User: The target is a nuclear transport factor 2 family protein from Gammaproteobacteria: MTSNNALIESFKCGYQDLLKTDCSQLDLFYAQDLLFKDPIHEIRGLVALEDYLINLSSELQECRFEYLDQLISDQAAYIKWVMHFRHPKLGSKLIDVRGVSHLKWTDKIDFHEDFYDMGAMLYEQVPLIGSVTQWLKQRLAN

The starting antibody Fv, with heavy (HC) and light (LC) chains each numbered sequentially: VH: QVQLVQSGAEVKKPGSSVKVSCKVSGGTFSRYYTNWVRQAPGQGLEWMGRIIARFGIINYAQKFQGRVTITADESTSTAYMELSSLRSEDTAVYYCARSWNVAGLDIWGQGTMVTVSS VL: DIQMTQSPSSLSASVGDRVTITCQASQDIYDYLNWYQHKPGKAPNLLISDADTLETGVPSRFSGSGSGTHFTFTISSLQPEDIATYYCQHQVNNSSATFGQGTKLEIK

Backbone model:
């Protein structure tokens, strides 16, 4: 119980600001053989994930996670968050994206899958495409 | 203990180039930014650019764009800064310094004096 | 490039005084701003990272605050060894990293 809470707090601390993350310390909460997934990536192994995160953070001007809620069980967790990020190729404006991390572990986290709003992240930030996306979302909600 | 050791002082003529080296020992080189900063006599610090060797990502200060070339060799843990078309105002102490992404420049080389005179 | 404007350019104060230096960024840089102390003949010394995080071994009389575009550096009680030039500097990916022009601090 308390060791699962400590594991999740270590994970949250490590990701709180991606640009400040020391990737050499990710093995405090990740297994060497972890599987990482998000809507457009699948990455196997901690070394590959470290390289991915360093490369990603080198392209961003800001990337922070605001943690909203969590459910923690014996071997899994769901963590709800808002990511606040800024990218020069997306106009250098602060963009908010809601998401959820699904984590699993036996000792350390060996499975991590992120679910997030791809529309808010990418499509709505492009001028013409963003207007169409917003119009469609409003029509579907009504 | 991580150390950044730079190449020795240089005297150059106007119009020539200088290449300064910065060797990292006692720690990881490839996944850290190596930055180049100079200070001319009586002037403030000027950031020139940086490289992260593993990914080949390089950023240059706008003032030096076109005259500075920053490279790295992972096999020797060495970063290089080459400044071309030297002028007398390029006379300065040139430093390399390490950073982790947005965090400050925490470890510095000893500095390399470059004197440009005719 | 993001411009860093530092104020004042020079400052005279007495031992024990509270000293304040400001730094203004031309664009929002969140808290990605660092403060350095630079003494002649030595490499600059990092005092504060991320606007307010004191580096290991730095005396507690040094502090920083701010976010966005306006940042403040404070020495709560000036000591004789604090004579130096102080620089703010930002380091944000895919934009220039820049130093402010510096603040020369002298003892009266």
């Amino acid at each position: 119980m308390t060791s699962n809470n400590a594991l999740i707090e270590s994970f949250k601390c490590g990701y709180q600001d991606l640009l400040k993350t020391d990737c050499s310390q990710l093995d405090l909460f990740y297994a060497q053989d972890l599987l990482f997934k998000d809507p457009i990536h699948e990455i196997r192994g901690l070394v590959a994930l470290e390289d991915y995160l360093i490369n990603l953070s080198s392209e961003l001007q800001e990337c922070r996670f605001e943690y909203l809620d969590q459910l923690i069980s014996d071997q899994a967790a769901y963590i709800k968050w808002v990511m606040h990020f800024r990218h020069p190729k997306l106009g250098s404006k602060l963009i908010d994206v809601r998401g959820v991390s699904h984590l699993k572990w036996t000792d350390k986290i060996d499975f991590h899958e992120d679910f997030y709003d791809m529309g808010a992240m990418l499509y709505e930030q492009v001028p013409l495409i963003g207007s169409v996306t917003q119009w469609l979302k409003q029509r579907l909600a009504n | 203990q991580v150390q950044l050791v730079q190449s020795g002082a240089e005297v150059k003529k106007p119009g020539s180039s200088v290449k300064v080296s910065c060797k990292v020992s006692g720690g990881t080189f490839s996944r850290y930014y190596t930055n180049w900063v100079r200070q001319a006599p009586g002037q403030g610090l000027e950031w020139m650019g940086r490289i992260i060797a593993r990914f080949g990502i390089i950023n240059y200060a706008q003032k030096f764009q076109g005259r500075v070339t920053i490279t790295a060799d992972e096999s020797t843990s060495t970063a290089y800064m080459e400044l071309s078309s030297l002028r007398s105002e390029d006379t300065a102490v040139y430093y390399c310094a390490r950073s982790w992404n947005v965090a400050g420049l925490d470890i510095w080389g000893q500095g390399t004096m470059v004197t440009v005179s005719s | 490039d993001i411009q860093m404007t530092q104020s004042p350019s020079s400052l005279s104060a007495s031992v024990g005084d509270r000293v304040t230096i400001t730094c203004q960024a031309s664009q929002d840089i969140y808290d990605y701003l660092n403060w350095y102390q630079h003494k002649p003949g030595k490499a600059p010394n990092l005092l504060i990272s991320d606007a307010d995080t004191l580096e290991t071994g730095v005396p507690s009389r040094f502090s920083g605050s701010g976010s966005g575009t306006h940042f403040t550096f404070t020495i709560s009680s000036l000591q004789p060894e604090d004579i130096a030039t102080y620089y703010c500097q930002h380091q944000v990916n895919n934009s220039s990293a820049t130093f402010g022009q510096g603040t020369k601090l002298e003892i009266k």

Expert: All structures and binding effects here come from computation, not measurement.

User: Say whether LC Y30R, E55Q and S96A together raise binding.

Expert: They do in the prediction, making this the best design so far. LC Tyr30 lies against target Glu62 and Arg64. Arginine forms salt bridges with target Asp17 and Glu62, although it sits near the like charge of Arg64. LC positions 55 and 96 have no stable target contact before or after, but the gain cannot be assigned to any one substitution.

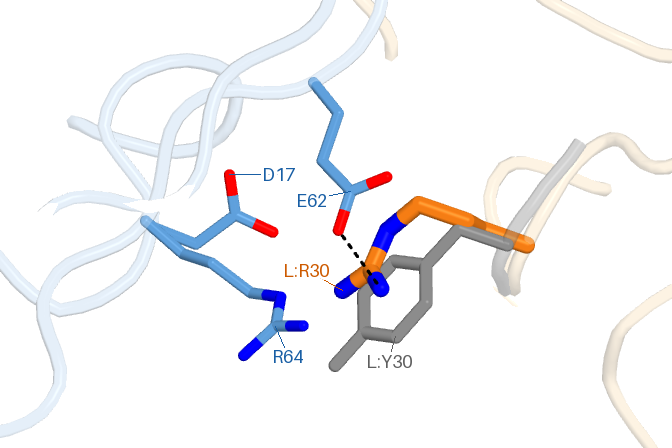
LC Y30R beside target Asp17, Glu62 and Arg64, with the old side chain gray, the new one orange and target residues blue. Dashes in these pictures mark polar contacts in a single prediction; the description keeps to bonds found in a majority of the models.

User: Is HC N101Y worth synthesizing for tighter binding?

Expert: No, it is predicted to bind far worse. HC Asn101 touches target Leu19 and hydrogen-bonds to Ser57. With tyrosine, the antibody cannot be placed reliably, so its contacts are unknown. The ring may be too large for this spot.

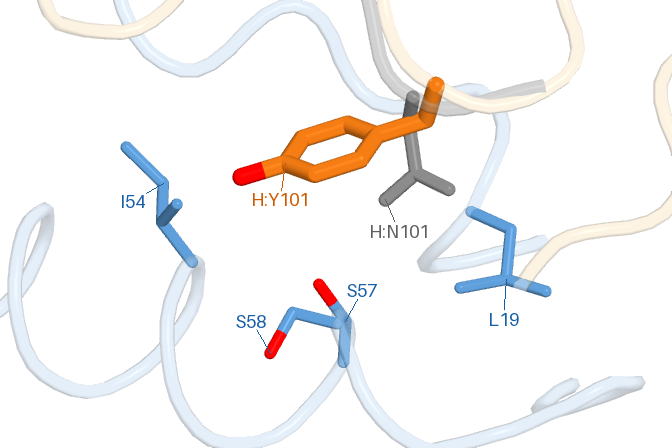
HC N101Y with target Leu19, Ile54, Ser57 and Ser58.

User: I'm tempted to drop HC F55D with LC D31G and N94E. Would I miss a better binder?

Expert: No, predicted binding falls sharply. HC Phe55 rests on target Asp51, Ile54 and Asn55, whereas aspartate only grazes Asn55. LC Gly31 loses the salt bridge to target Lys20, and LC position 94 shifts from target Pro88 to Gln61. Lost helix packing and the lost charge pair are both plausible costs.

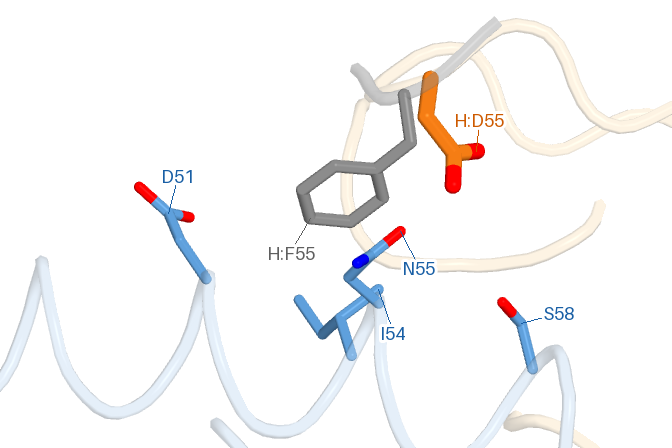
HC F55D with target Asp51, Ile54, Asn55 and Ser58.

User: Does HC I57K raise binding?

Expert: It does in the model, and this becomes the best design so far. HC Ile57 only brushes target Asn55, Ser58 and Glu59. Lysine hydrogen-bonds to Asn55 and Ser58 and forms a salt bridge with Glu59. A long, positive side chain appears to suit this polar, acidic stretch of helix.

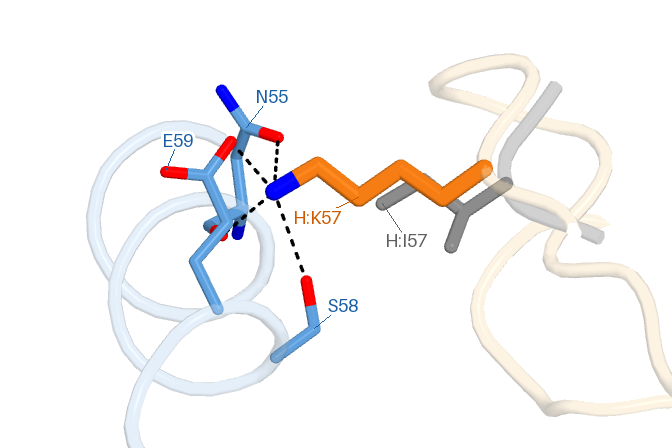
HC I57K with target Asn55, Ser58 and Glu59.

User: Is HC R31Y worth making if I want tighter binding?

Expert: Probably not; predicted binding is about the same, so arginine stays. HC Arg31 forms salt bridges with target Glu50 and Asp51 and a hydrogen bond to the Val47 backbone. Tyrosine gives these up, but hydrogen-bonds to Asp51 and lies against it and Ile54, while HC Asn101 gains a bond to the target Ser57 backbone. The exchanges seem to balance.

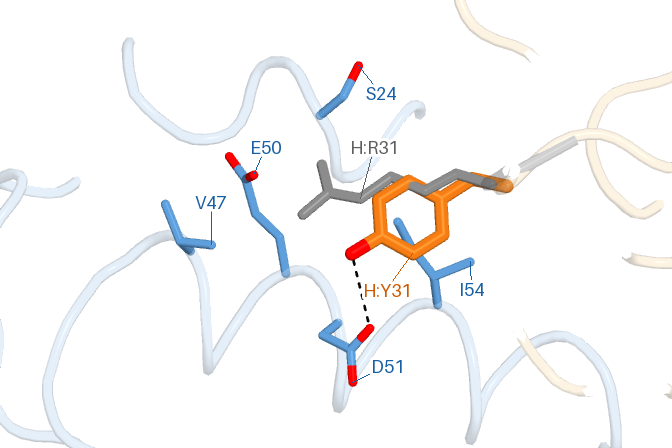
HC R31Y with target Val47, Glu50, Asp51 and Ile54.

User: Would dropping HC F55R and K57S with LC R30V mean missing a better binder?

Expert: No, binding is expected to be much weaker. HC Arg55 reaches target Glu59 with a salt bridge and still touches Asn55, but loses the ring's packing against Asp51 and Ile54. HC Ser57 keeps none of the lysine's contacts. LC Val30 still touches target Glu62, without arginine's salt bridges. The new charge pair apparently cannot cover these combined losses.

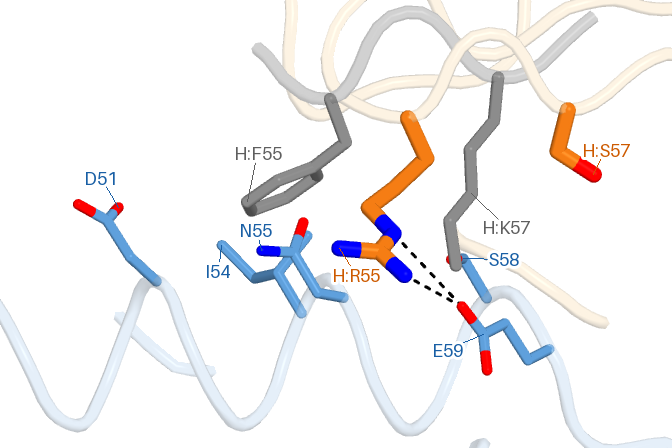
HC F55R and K57S with target Asp51, Ile54, Asn55, Ser58 and Glu59.

User: Say whether LC V92Y raises binding.

Expert: It doesn't; computed binding is flat, and valine stays. Both side chains rest against target Gln61, and the larger ring finds no additional partner.

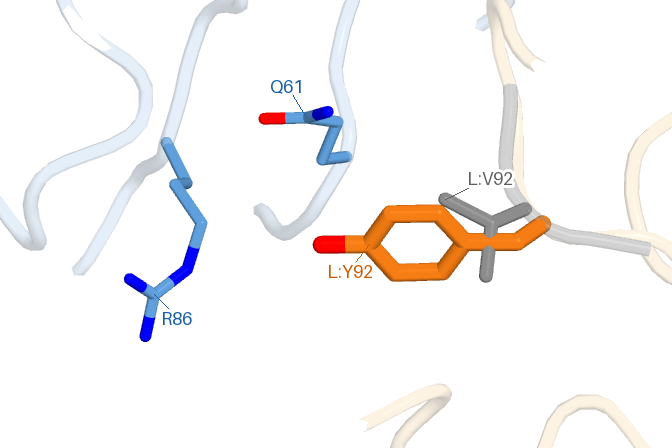
LC V92Y with target Gln61 and Arg86.

User: Is LC R30H worth synthesizing for higher affinity?

Expert: Probably not; predicted affinity hardly moves, so arginine is kept. Histidine stays against target Glu62, losing the salt bridges to Asp17 and Glu62 but also the like-charge approach to Arg64. HC Trp100 gains contact with target Thr21. This suggests that the positive charge at LC position 30 brings little net benefit.

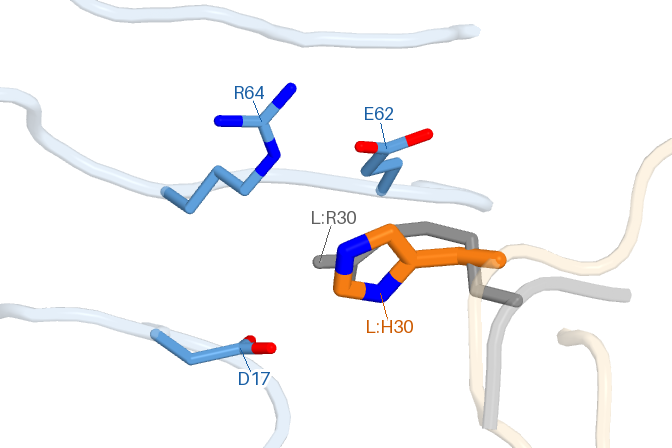
LC R30H with target Asp17, Glu62 and Arg64.

User: I'm tempted to drop HC N101G with LC R30Y and N94G. Would I miss a better binder?

Expert: Yes, keep it; it is predicted to bind better and becomes the best design so far. HC Gly101 loses the hydrogen bond to target Ser57 and only skims Leu19. LC Gly94 gives up contact with target Glu59 and Pro88. The restored LC Tyr30 trades salt bridges for packing against target Glu62 and Arg86, with a hydrogen bond to Arg86.

Elsewhere, HC Tyr32 gains packing and a hydrogen bond with target Asp22, while HC Lys57 and Trp100 lose some contacts. The glycines may let the loops settle differently, but none of these substitutions is tested alone.

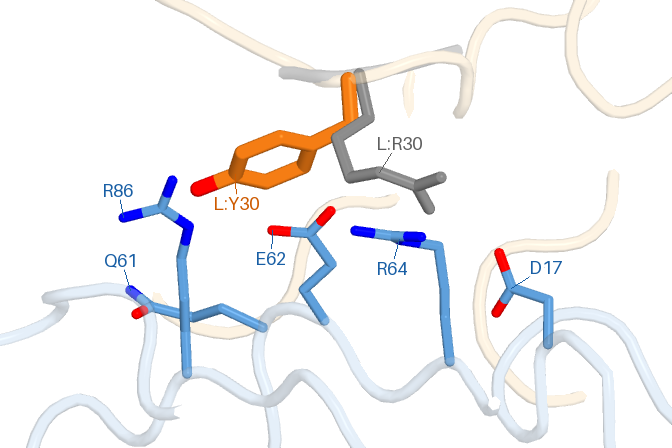
LC R30Y with target Asp17, Glu62, Arg64 and Arg86.

User: Do HC I52P and V102F with LC D31Y raise binding?

Expert: They don't; they lower predicted binding greatly. Beforehand, HC Ile52 grazes target Ile54, HC Val102 nestles against target Leu19 and Lys20, and LC Asp31 pairs with that lysine. The variant has no trustworthy bound structure, so new contacts cannot explain the result. Loop distortion by proline, crowding by phenylalanine and the missing charge are all possibilities.

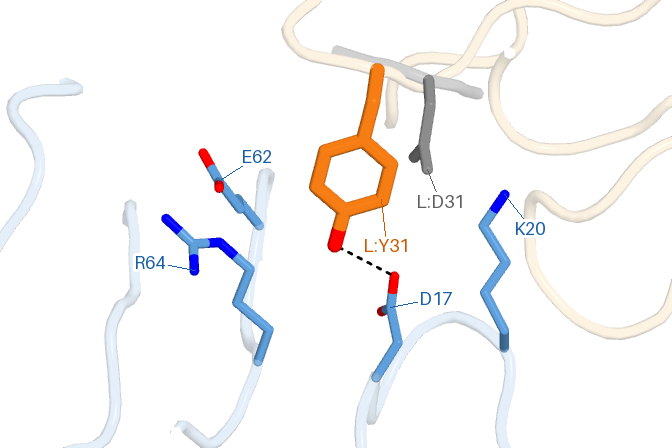
LC D31Y with target Asp17, Lys20, Glu62 and Arg64.

User: Is the design with HC R31K and Y32W plus LC D31G worth synthesizing?

Expert: No, it is modelled as a far weaker binder. HC Lys31 preserves the salt bridges to target Glu50 and Asp51, but not the contacts with Ser24 and Val47. HC Trp32 loses tyrosine's hydrogen bonds to target Asp22 and Ser24, and LC Gly31 cannot pair with target Lys20. HC Val102 also loses its backbone bond to target Leu19. Any of these losses could contribute.

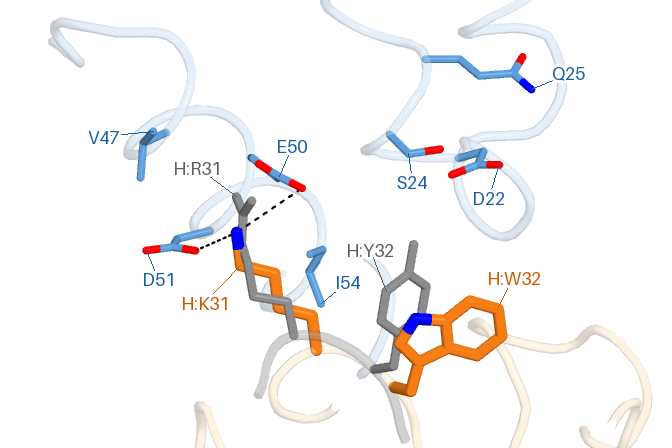
HC R31K and Y32W with target Asp22, Ser24, Val47, Glu50 and Asp51.

User: If I leave out HC V102N with LC D31S and Y32R, do I lose a better binder?

Expert: No, computed binding declines steeply. HC Asn102 bonds to the target Leu60 backbone, abandoning valine's hold on Leu19 and Lys20. LC Ser31 loses the salt bridge to target Lys20. LC Arg32 still touches target Leu19, but lacks tyrosine's contacts with Asp17 and Lys20. Together, they seem to loosen the grip around target Lys20.

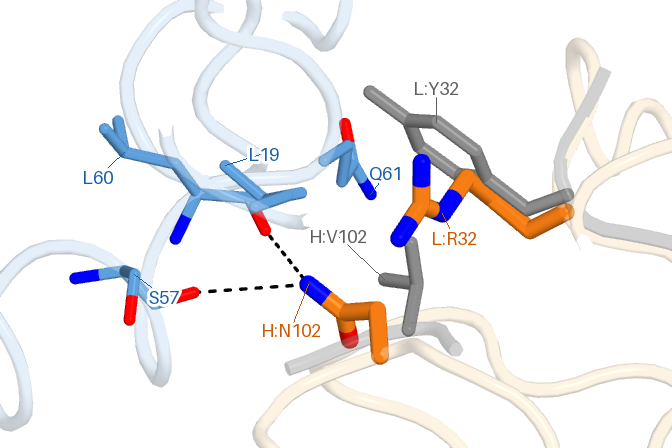
LC Y32R and HC V102N with target Leu19, Ser57, Leu60 and Gln61, the old binder overlaid on the new pose.

User: Say whether HC Y32R, K57S and V102R raise binding.

Expert: They don't; the prediction is far worse. HC Arg32 replaces tyrosine's contacts at target Asp22 with a salt bridge and still bonds to Ser24. HC Arg102 holds target Leu19 and reaches the Ser57 backbone, but leaves Lys20. HC Ser57 loses the bonds to target Asn55, Ser58 and Glu59. Removing HC Lys57 plausibly hurts, given its earlier benefit alone, though the arginines may too.

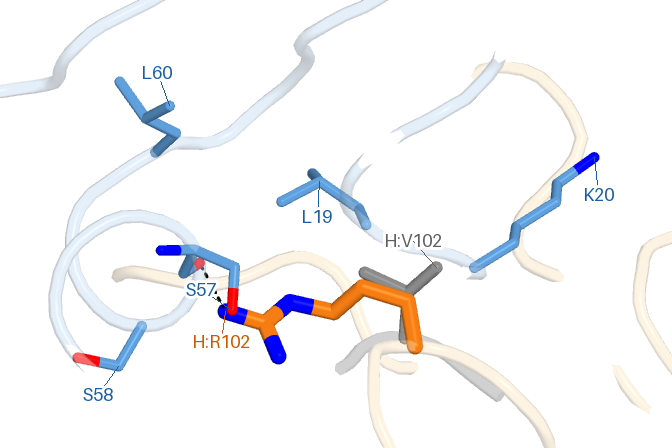
HC V102R with target Leu19, Lys20 and Ser57.

User: Is HC Y32E with LC Y30L and Y32W worth making for tighter binding?

Expert: No, expected binding is much poorer. HC Glu32 loses contact with target Asp22 and Ser24, perhaps repelled by the aspartate. LC Leu30 keeps target Glu62 but loses Arg86. LC Trp32 stays against target Leu19 and Lys20, but bonds to the Gln61 backbone instead of Asp17. Each substitution removes a hydrogen-bonding tyrosine, and their separate costs are unknown.

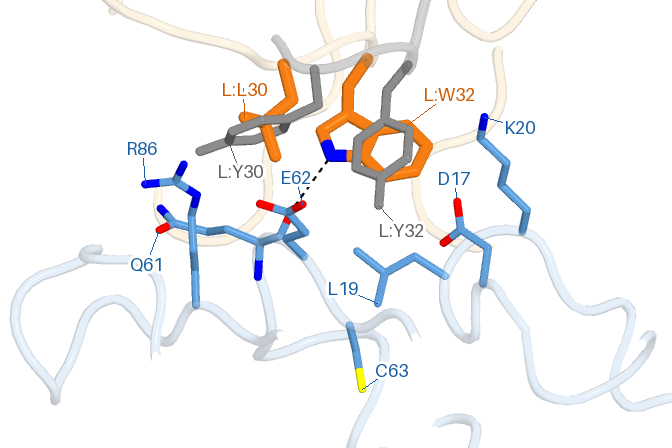
LC Y32W and Y30L with target Asp17, Leu19, Lys20, Gln61, Glu62 and Arg86.

User: Which design is best overall?

Expert: The one carrying HC I57K and N101G with LC E55Q, N94G and S96A, and the original tyrosine at LC position 30. It is predicted to bind far better than the start, with a confidently modelled interface: VH: QVQLVQSGAEVKKPGSSVKVSCKVSGGTFSRYYTNWVRQAPGQGLEWMGRIIARFGKINYAQKFQGRVTITADESTSTAYMELSSLRSEDTAVYYCARSWGVAGLDIWGQGTMVTVSS VL: DIQMTQSPSSLSASVGDRVTITCQASQDIYDYLNWYQHKPGKAPNLLISDADTLQTGVPSRFSGSGSGTHFTFTISSLQPEDIATYYCQHQVNGSAATFGQGTKLEIK

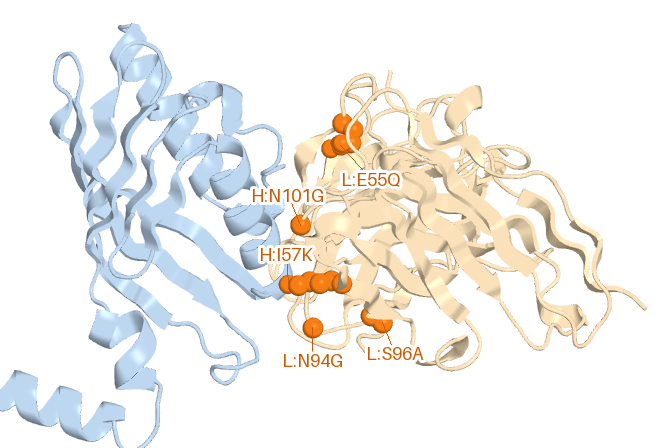
The final complex, with the target pale blue, the binder pale orange and side chains that differ from the start as orange spheres.

User: What does this target want from a binder?

Expert: Along the target helix from Glu50 to Glu59, the predictions favor positive side chains around an aromatic one. HC Lys57 has the clearest support, because it helps on its own. HC Phe55 supplies packing, while HC Arg31 and Arg54 pair with the helix's acids, although tyrosine does about as well at HC position 31.

Around target Leu19 and Lys20, they favor compact, hydrophobic HC Val102, acidic LC Asp31 and aromatic LC Tyr32. HC Tyr32 and Trp100 cover target Asp22, and LC Asn93 bonds to the backbone of target Ser57 and Leu60. LC position 30 accepts tyrosine, arginine or histidine, and a ring at LC position 92 brings no gain.

The predictions argue against bulk at HC position 101. They also disfavor replacing HC Tyr32, Phe55, Lys57 or Val102, or LC Asp31 or Tyr32, though that evidence comes from combined substitutions.